# Shaping a minibinder against a thioredoxin-like protein

The target, thioredoxin-2-like isoform X1 from Paramacrobiotus metropolitanus: MPSPQDIPSRGSMERLLSTAGNDLIIAEFYVNWCGNCTKIAPAYEEMAQKYGNNAQFVKVDLDKTGDIHPEYGVTSTVSPTFVFIKNGVAIDRFQGSNARMLEAAIQRHV

The starting 92-residue minibinder: MVSARELLERVRRDPGSAGEVVDEVAPILKAMIRRGGYSEDELDAILDILEIIFEEAGREEAARYEERMARRLGGRSSLAEDILDYMRSLRR

Modelled complex:
């Protein structure tokens, strides 16, 4: 899969988490009216292509879903939040729109 | 205090000055943290500086740079932690 998968609901996310086994899941939480979220989108797609054999990349549009995982503490609407999940547990988190820092965060877990 | 762009230009002109430059990056980052904001150009210049520093440094020297940065930044800001994590990624 060359691009991040849209997750439309909490139920869809729960199914992904329950079937992921030991896979790393990288989940972007964003809104479409956030300029920083729009800015990083092409880089996130490129990273999904580059690291797709090492992790499953998903994205959650909070305007459509609402805050389906409040336990992740996604509080910003001026920057996207990327949550790194393994075995159902959030193991890391990056909030920002700098592609170089996001890629470095991905590389620490793959 | 020099700007991130000015410091980057100095390091590009003289990459051998990397050890001295670490001490000048910390105040720039502290100002960014204190003000609660930065431009992407400013952050990218900092990341460029760090890459040059780590390219010039040996493994032990790179570890000392990270330790010095951590002590100088001191606080518990997300930007400080992200920068330190980025520096750790450069040591790989």
């Amino acid at each position: 899969m060359p691009s991040p998968q849209d997750i439309p609901s909490r139920g869809s996310m729960e199914r992904l988490l329950s079937t992921a086994g030991n896979d790393l899941i990288i989940a972007e939480f964003y809104v479409n009216w956030c300029g920083n979220c729009t800015k990083i989108a092409p880089a996130y797609e490129e990273m999904a292509q580059k690291y797709g054999n090492n992790a499953q990349f998903v994205k959650v549009d909070l305007d459509k879903t609402g805050d389906i995982h409040p336990e992740y503490g996604v509080t910003s609407t001026v920057s996207p939040t990327f949550v790194f999940i393994k075995n159902g547990v959030a193991i890391d988190r990056f909030q920002g729109s700098n592609a170089r820092m996001l890629e470095a965060a991905i590389q620490r877990h793959v | 205090m020099v700007s991130a762009r000015e410091l980057l230009e100095r390091v590009r002109r003289d990459p051998g000055s990397a050890g001295e430059v670490v001490d000048e990056v910390a105040p720039i980052l502290k100002a960014m943290i204190r003000r609660g904001g930065y431009s992407e150009d400013e952050l990218d210049a900092i990341l460029d500086i760090l890459e040059i520093i780590f390219e010039e440094a040996g493994r032990e020297e790179a570890a000392r740079y990270e330790e010095r940065m951590a002590r100088r930044l001191g606080g518990r800001s997300s930007l400080a932690e992200d920068i330190l994590d980025y520096m750790r990624s450069l040591r790989r």

The site centers on a target helix bearing Arg100, Met101, Ala104 and Arg108, flanked by the Gly96–Asn98 loop and a strand containing Phe94. The binder meets it with helices 3 and 5. All structures and binding outcomes here come from computer prediction, not laboratory measurement.

Each step alters the parent sequence, meaning the best design so far.

## Aspartate 82 to threonine, tyrosine 86 to phenylalanine

What happens when helix 5 gives up a charge and a ring hydroxyl? Computed binding goes down. In the parent, Asp82 rests on the target's Phe94, and Tyr86 on its Arg100, Met101 and Ala104. The variant cannot be placed reliably, and neither change can be singled out.

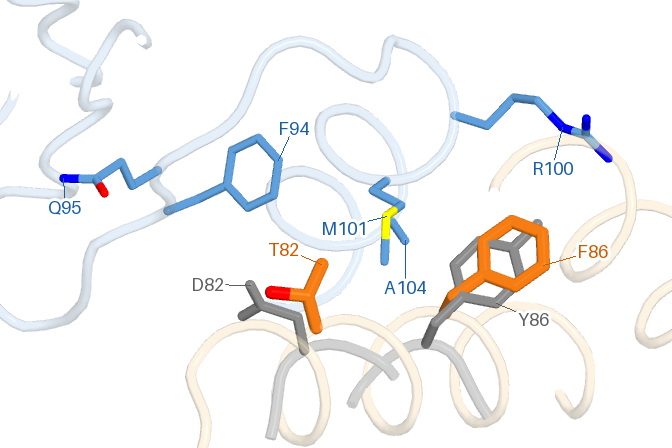
Positions 82 (threonine) and 86 (phenylalanine) near target Phe94, Arg100 and Met101, with old side chains gray, new ones orange and target residues blue. The close-ups each come from a single predicted structure, whose polar contacts are dashed; a bond that most other predictions lack is treated as absent in the text.

## Glutamate 51 to aspartate, isoleucine 83 to glutamine, arginine 92 to glutamine

Can the binder take a shorter acid on helix 3 and glutamines on helix 5 and its tail? The variant is a poorer predicted binder, with an uncertain position. Parent Glu51 pairs with target Arg100, Ile83 contacts Met101, and Arg92 only grazes Gln107. Shortening the acid or making a hydrophobic contact polar could each be responsible.

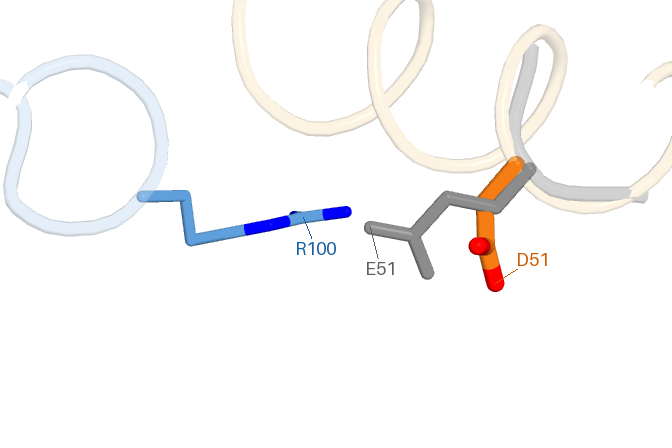
Glutamate 51 to aspartate beside target Arg100, overlaid on the parent's pose.

## Aspartate 82 to threonine

How does this threonine fare alone? It is predicted to diminish binding. Asp82 lies against target Phe94, but no dependable arrangement emerges for Thr82, so the contacts offer no explanation.

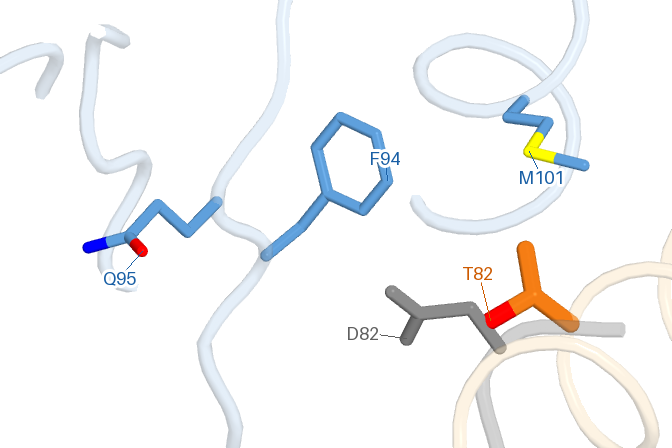
Aspartate 82 to threonine near target Phe94, Gln95 and Met101.

## Tyrosine 86 to methionine

Can a flexible chain replace this helix 5 ring? Predicted affinity is lower, and the docking is uncertain. Methionine may be a poor substitute for the broad face that tyrosine presents to target Arg100, Met101 and Ala104.

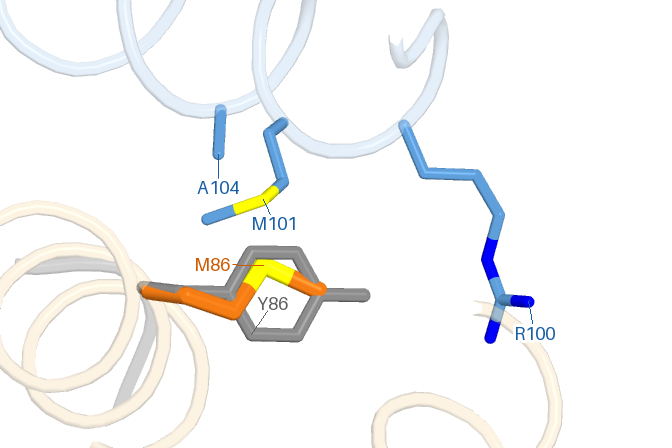
Tyrosine 86 to methionine near target Arg100, Met101 and Ala104.

## Aspartate 82 to threonine, aspartate 85 to valine

What if helix 5 sheds two acids together? Computed binding goes up, and this becomes the parent sequence. The binder shifts: Thr82 sits on target Met101, Ala104 and Ala105, whereas Asp82 met Phe94. Val85 gives up aspartate's salt bridge to Arg108 but packs against that arginine and Ala104.

Binder Glu81 now pairs with Arg108, and Ser78 hydrogen-bonds to target Asp92, although the Glu40–Asn98 and Tyr86–Met101 contacts disappear. Small, uncharged side chains plausibly suit this alanine-rich surface. Threonine's effect evidently depends on its neighbor, and valine is never tested alone.

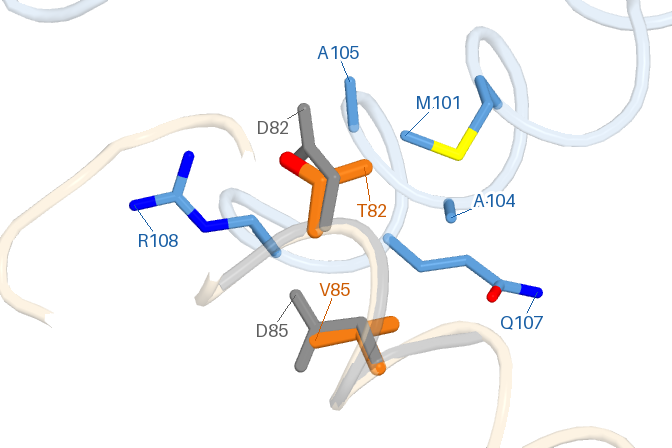
Aspartate 82 to threonine and aspartate 85 to valine near target Met101, Ala104 and Arg108, with the old binder overlaid on the new pose.

## Leucine 79 to lysine, glutamate 81 to valine

Does helix 5 accept gaining a base and losing an acid? Predicted affinity is far lower, with no trustworthy placement. Parent Leu79 brushes target Met101, while Glu81 pairs with Arg108. Valine cannot make that salt bridge, and lysine may bring charge into hydrophobic surroundings.

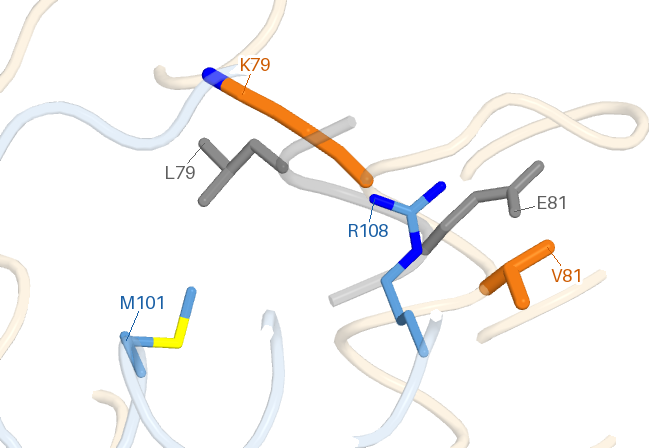
Leucine 79 to lysine and glutamate 81 to valine near target Met101 and Arg108, overlaid on the parent's pose.

## Leucine 43 to threonine

What does a smaller, more polar residue do here on helix 3? Computed binding holds about steady. Threonine keeps leucine's contacts with target Asn98 and Met101, suggesting some tolerance. The parent retains leucine.

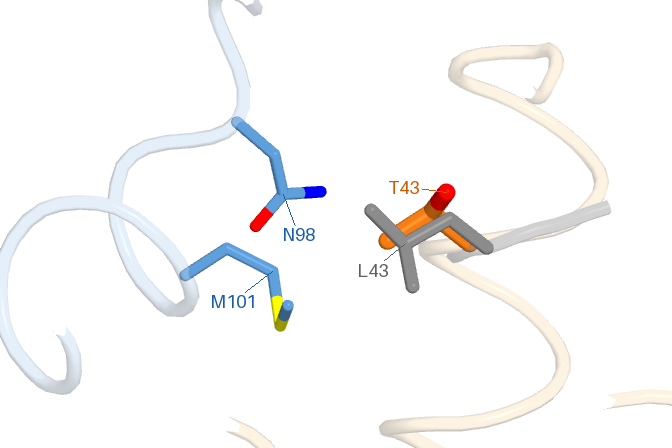
Leucine 43 to threonine beside target Asn98 and Met101.

## Glutamate 81 to arginine, isoleucine 83 to leucine

How does helix 5 handle a reversed charge and a reshaped hydrophobe? Predicted affinity is essentially unchanged, so the parent stays. Arg81 still packs against target Arg108, despite like charges replacing the salt bridge, and Leu83 preserves the Met101 contact. Binder Thr82 gains a hydrogen bond to Arg108. Packing may matter more than charge at position 81.

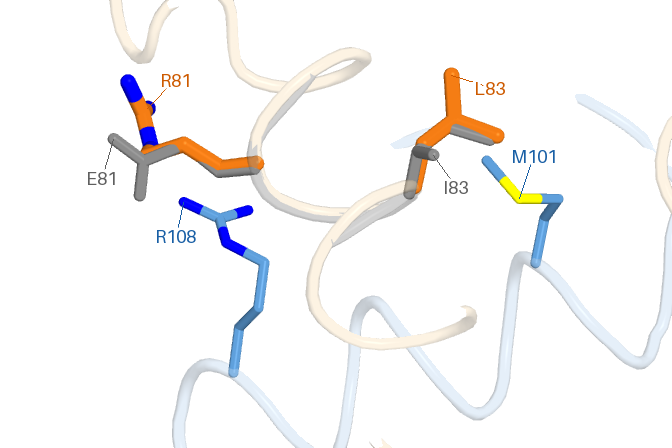
Glutamate 81 to arginine and isoleucine 83 to leucine near target Arg108 and Met101.

## Tyrosine 38 to methionine, aspartate 48 to glutamine, isoleucine 83 to valine

What follows from altering a loop and both contacting helices? The combination is expected to hurt binding. Met38 loses tyrosine's light touch on target Phe94 and Gln95, Gln48 loses the salt bridge to Arg100, and the shorter Val83 hardly reaches Met101. Binder Asp44 also releases Asn98 and Arg100, and Leu47 leaves Arg100. These losses probably add up.

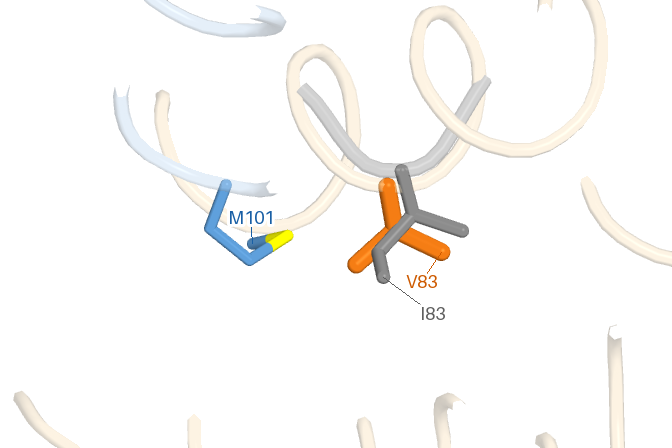
Isoleucine 83 to valine beside target Met101.

## Leucine 47 to valine

What does trimming one carbon from helix 3 do? It is predicted to boost binding greatly, and valine is carried forward. Leucine contacts target Arg100 and Met101; valine sits against Asn98 and Met101. Binder Tyr38 gains a hydrogen bond to the Gln95 backbone, while Glu40 reaches Asn36 and hydrogen-bonds to Ser79. The smaller residue seems to let the helix settle into these contacts, at the price of the Asp44–Arg100 salt bridge.

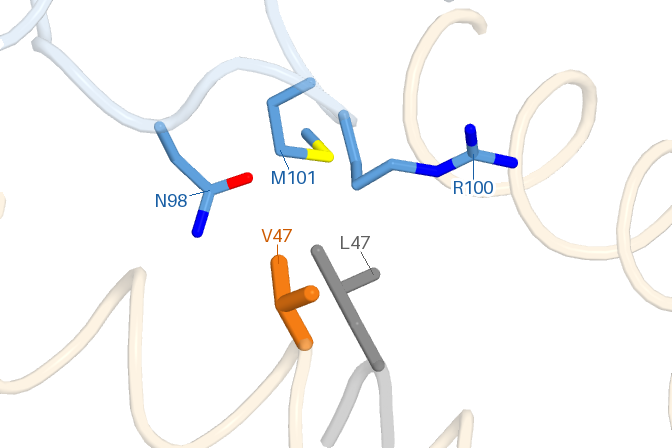
Leucine 47 to valine among target Asn98, Arg100 and Met101.

## Glutamate 81 to aspartate, threonine 82 to tryptophan

Can helix 5 accommodate a shorter acid beside a large ring? Computed binding goes down sharply, leaving the arrangement unresolved. Parent Glu81 and Thr82 both engage target Arg108, and Thr82 also fits against Met101, Ala104 and Ala105. Tryptophan is probably too bulky there, though aspartate may contribute.

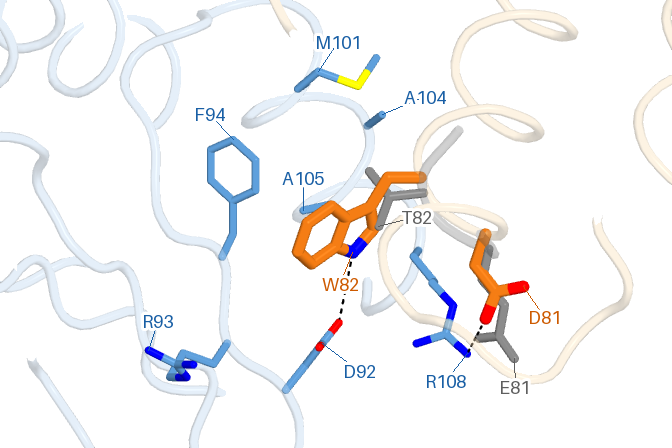
Glutamate 81 to aspartate and threonine 82 to tryptophan near target Met101, Ala104, Ala105 and Arg108.

## Glutamate 56 to serine

Does this helix 3 charge matter? Predicted affinity stays much the same. Neither side chain makes lasting contact with the target, and the parent keeps glutamate.

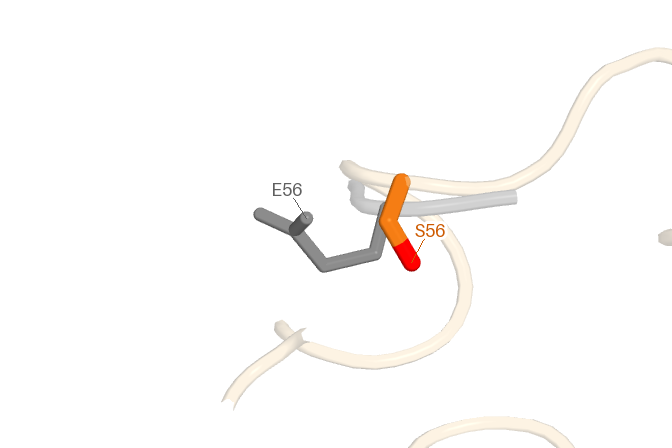
Glutamate 56 to serine, with no target residue near enough to draw.

## Phenylalanine 54 to valine, glycine 75 to serine, glutamate 81 to leucine

What comes of changing helix 3, a loop and helix 5 together? The result is a better predicted binder and the new parent sequence. Positions 54 and 75 have no consistent target contact before or after. Leu81 loses the salt bridge but still lies against target Arg108, whose hydrocarbon stem could suit leucine. Binder Ser78 gains a hydrogen bond to the Arg93 backbone. No single change can take the credit.

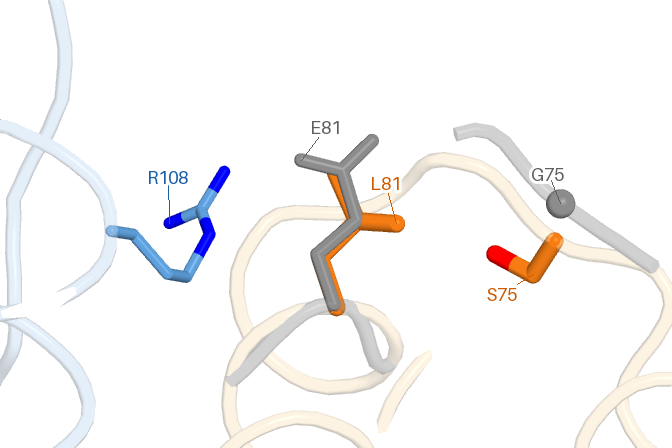
Glutamate 81 to leucine and glycine 75 to serine, with target Arg108.

## Valine 47 to phenylalanine

How does an aromatic ring fare at this helix 3 position? It is expected to hurt binding badly. Phenylalanine contacts target Asn98, Arg100 and Met101, as valine does in this parent, and binder Asp44 regains its salt bridge. However, Tyr38 loses Gln95, and Glu40 loses Asn36 and Ser79. This reverses the gains seen with valine, suggesting that bulk here displaces the start of the helix.

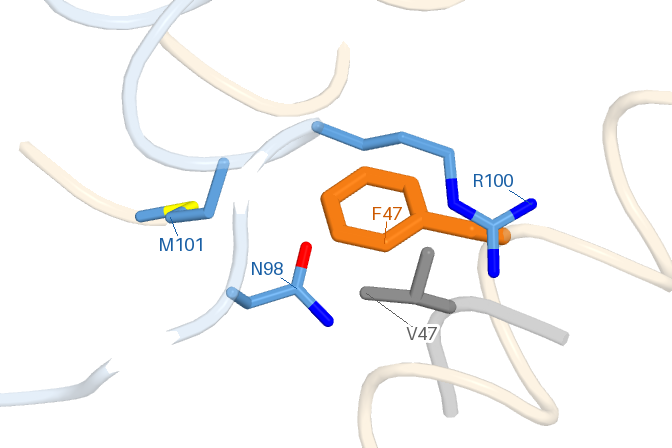
Valine 47 to phenylalanine among target Asn98, Arg100 and Met101.

## Glutamate 40 to tyrosine, leucine 81 to isoleucine

What about a ring early in helix 3 and different branching in helix 5? This is a much poorer predicted binder, with no reliable docking. Parent Glu40 hydrogen-bonds to target Ser79 and Ser97, a network tyrosine would struggle to reproduce. Isoleucine might also meet Arg108 less comfortably than leucine.

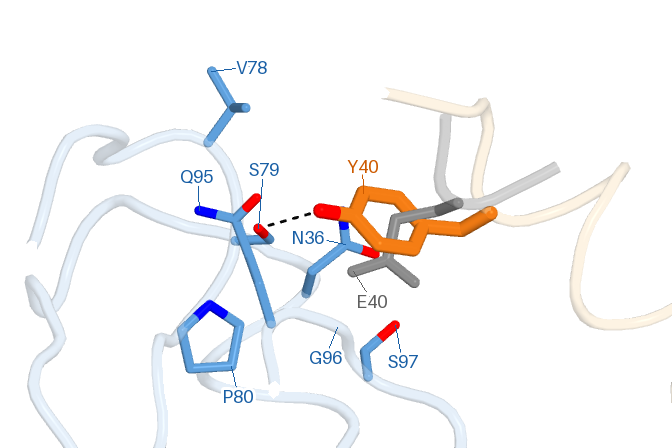
Glutamate 40 to tyrosine near target Asn36, Ser79, Gly96 and Ser97.

## Tyrosine 86 to aspartate

Can an acid replace the helix 5 tyrosine? Predicted affinity is much lower, and the placement is doubtful. Tyr86 lies against target Arg100, so aspartate might seem a natural partner. As with methionine, the missing ring may be what counts.

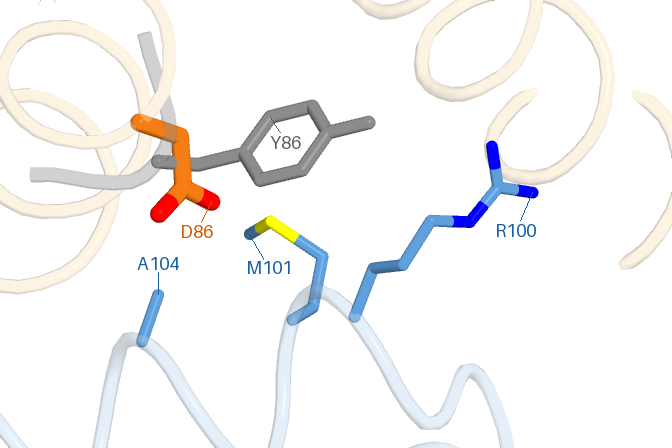
Tyrosine 86 to aspartate near target Arg100, Met101 and Ala104, overlaid on the parent's pose.

## What this target wants

The best design overall: MVSARELLERVRRDPGSAGEVVDEVAPILKAMIRRGGYSEDELDAIVDILEIIVEEAGREEAARYEERMARRLGSRSSLALTILVYMRSLRR

It carries Val47, Val54, Ser75, Leu81, Thr82 and Val85. Its interface is confidently modelled, and its predicted binding is far better than the starting design's.

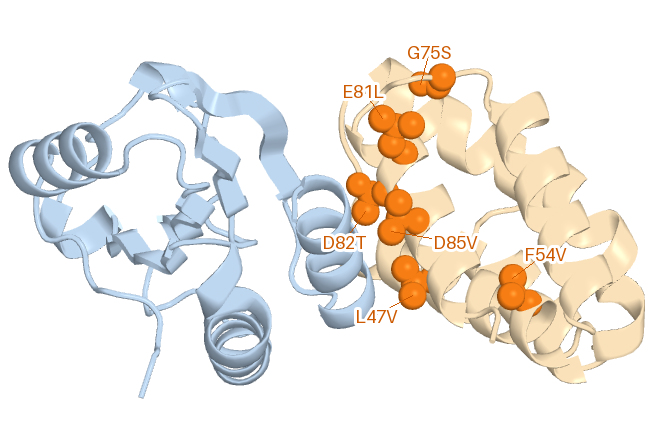
The final complex, with the target pale blue, the binder pale orange and changed side chains as orange spheres.

On helix 3, the predictions favor compact Val47 against target Met101, with Tyr38 and Glu40 hydrogen-bonding to the nearby strand and loops. Binder Asp44 bonds to Asn98, while Asp48 and Glu51 pair with Arg100. Position 43 accepts leucine or threonine.

On helix 5, they favor small, uncharged Thr82 and Val85 together over the target's alanines, hydrophobic Ile83 on Met101, and Tyr86 on Arg100. Target Arg108 appears content with packing from Leu81 and Val85 and hydrogen bonds from Ser78 and Thr82, without a salt bridge.

The predictions argue most clearly against bulk at binder position 47 and replacing Tyr86. Less certainly, since these changes come in combinations, they discourage large rings at 40 or 82, lysine at 79, and disturbing the acids facing Arg100.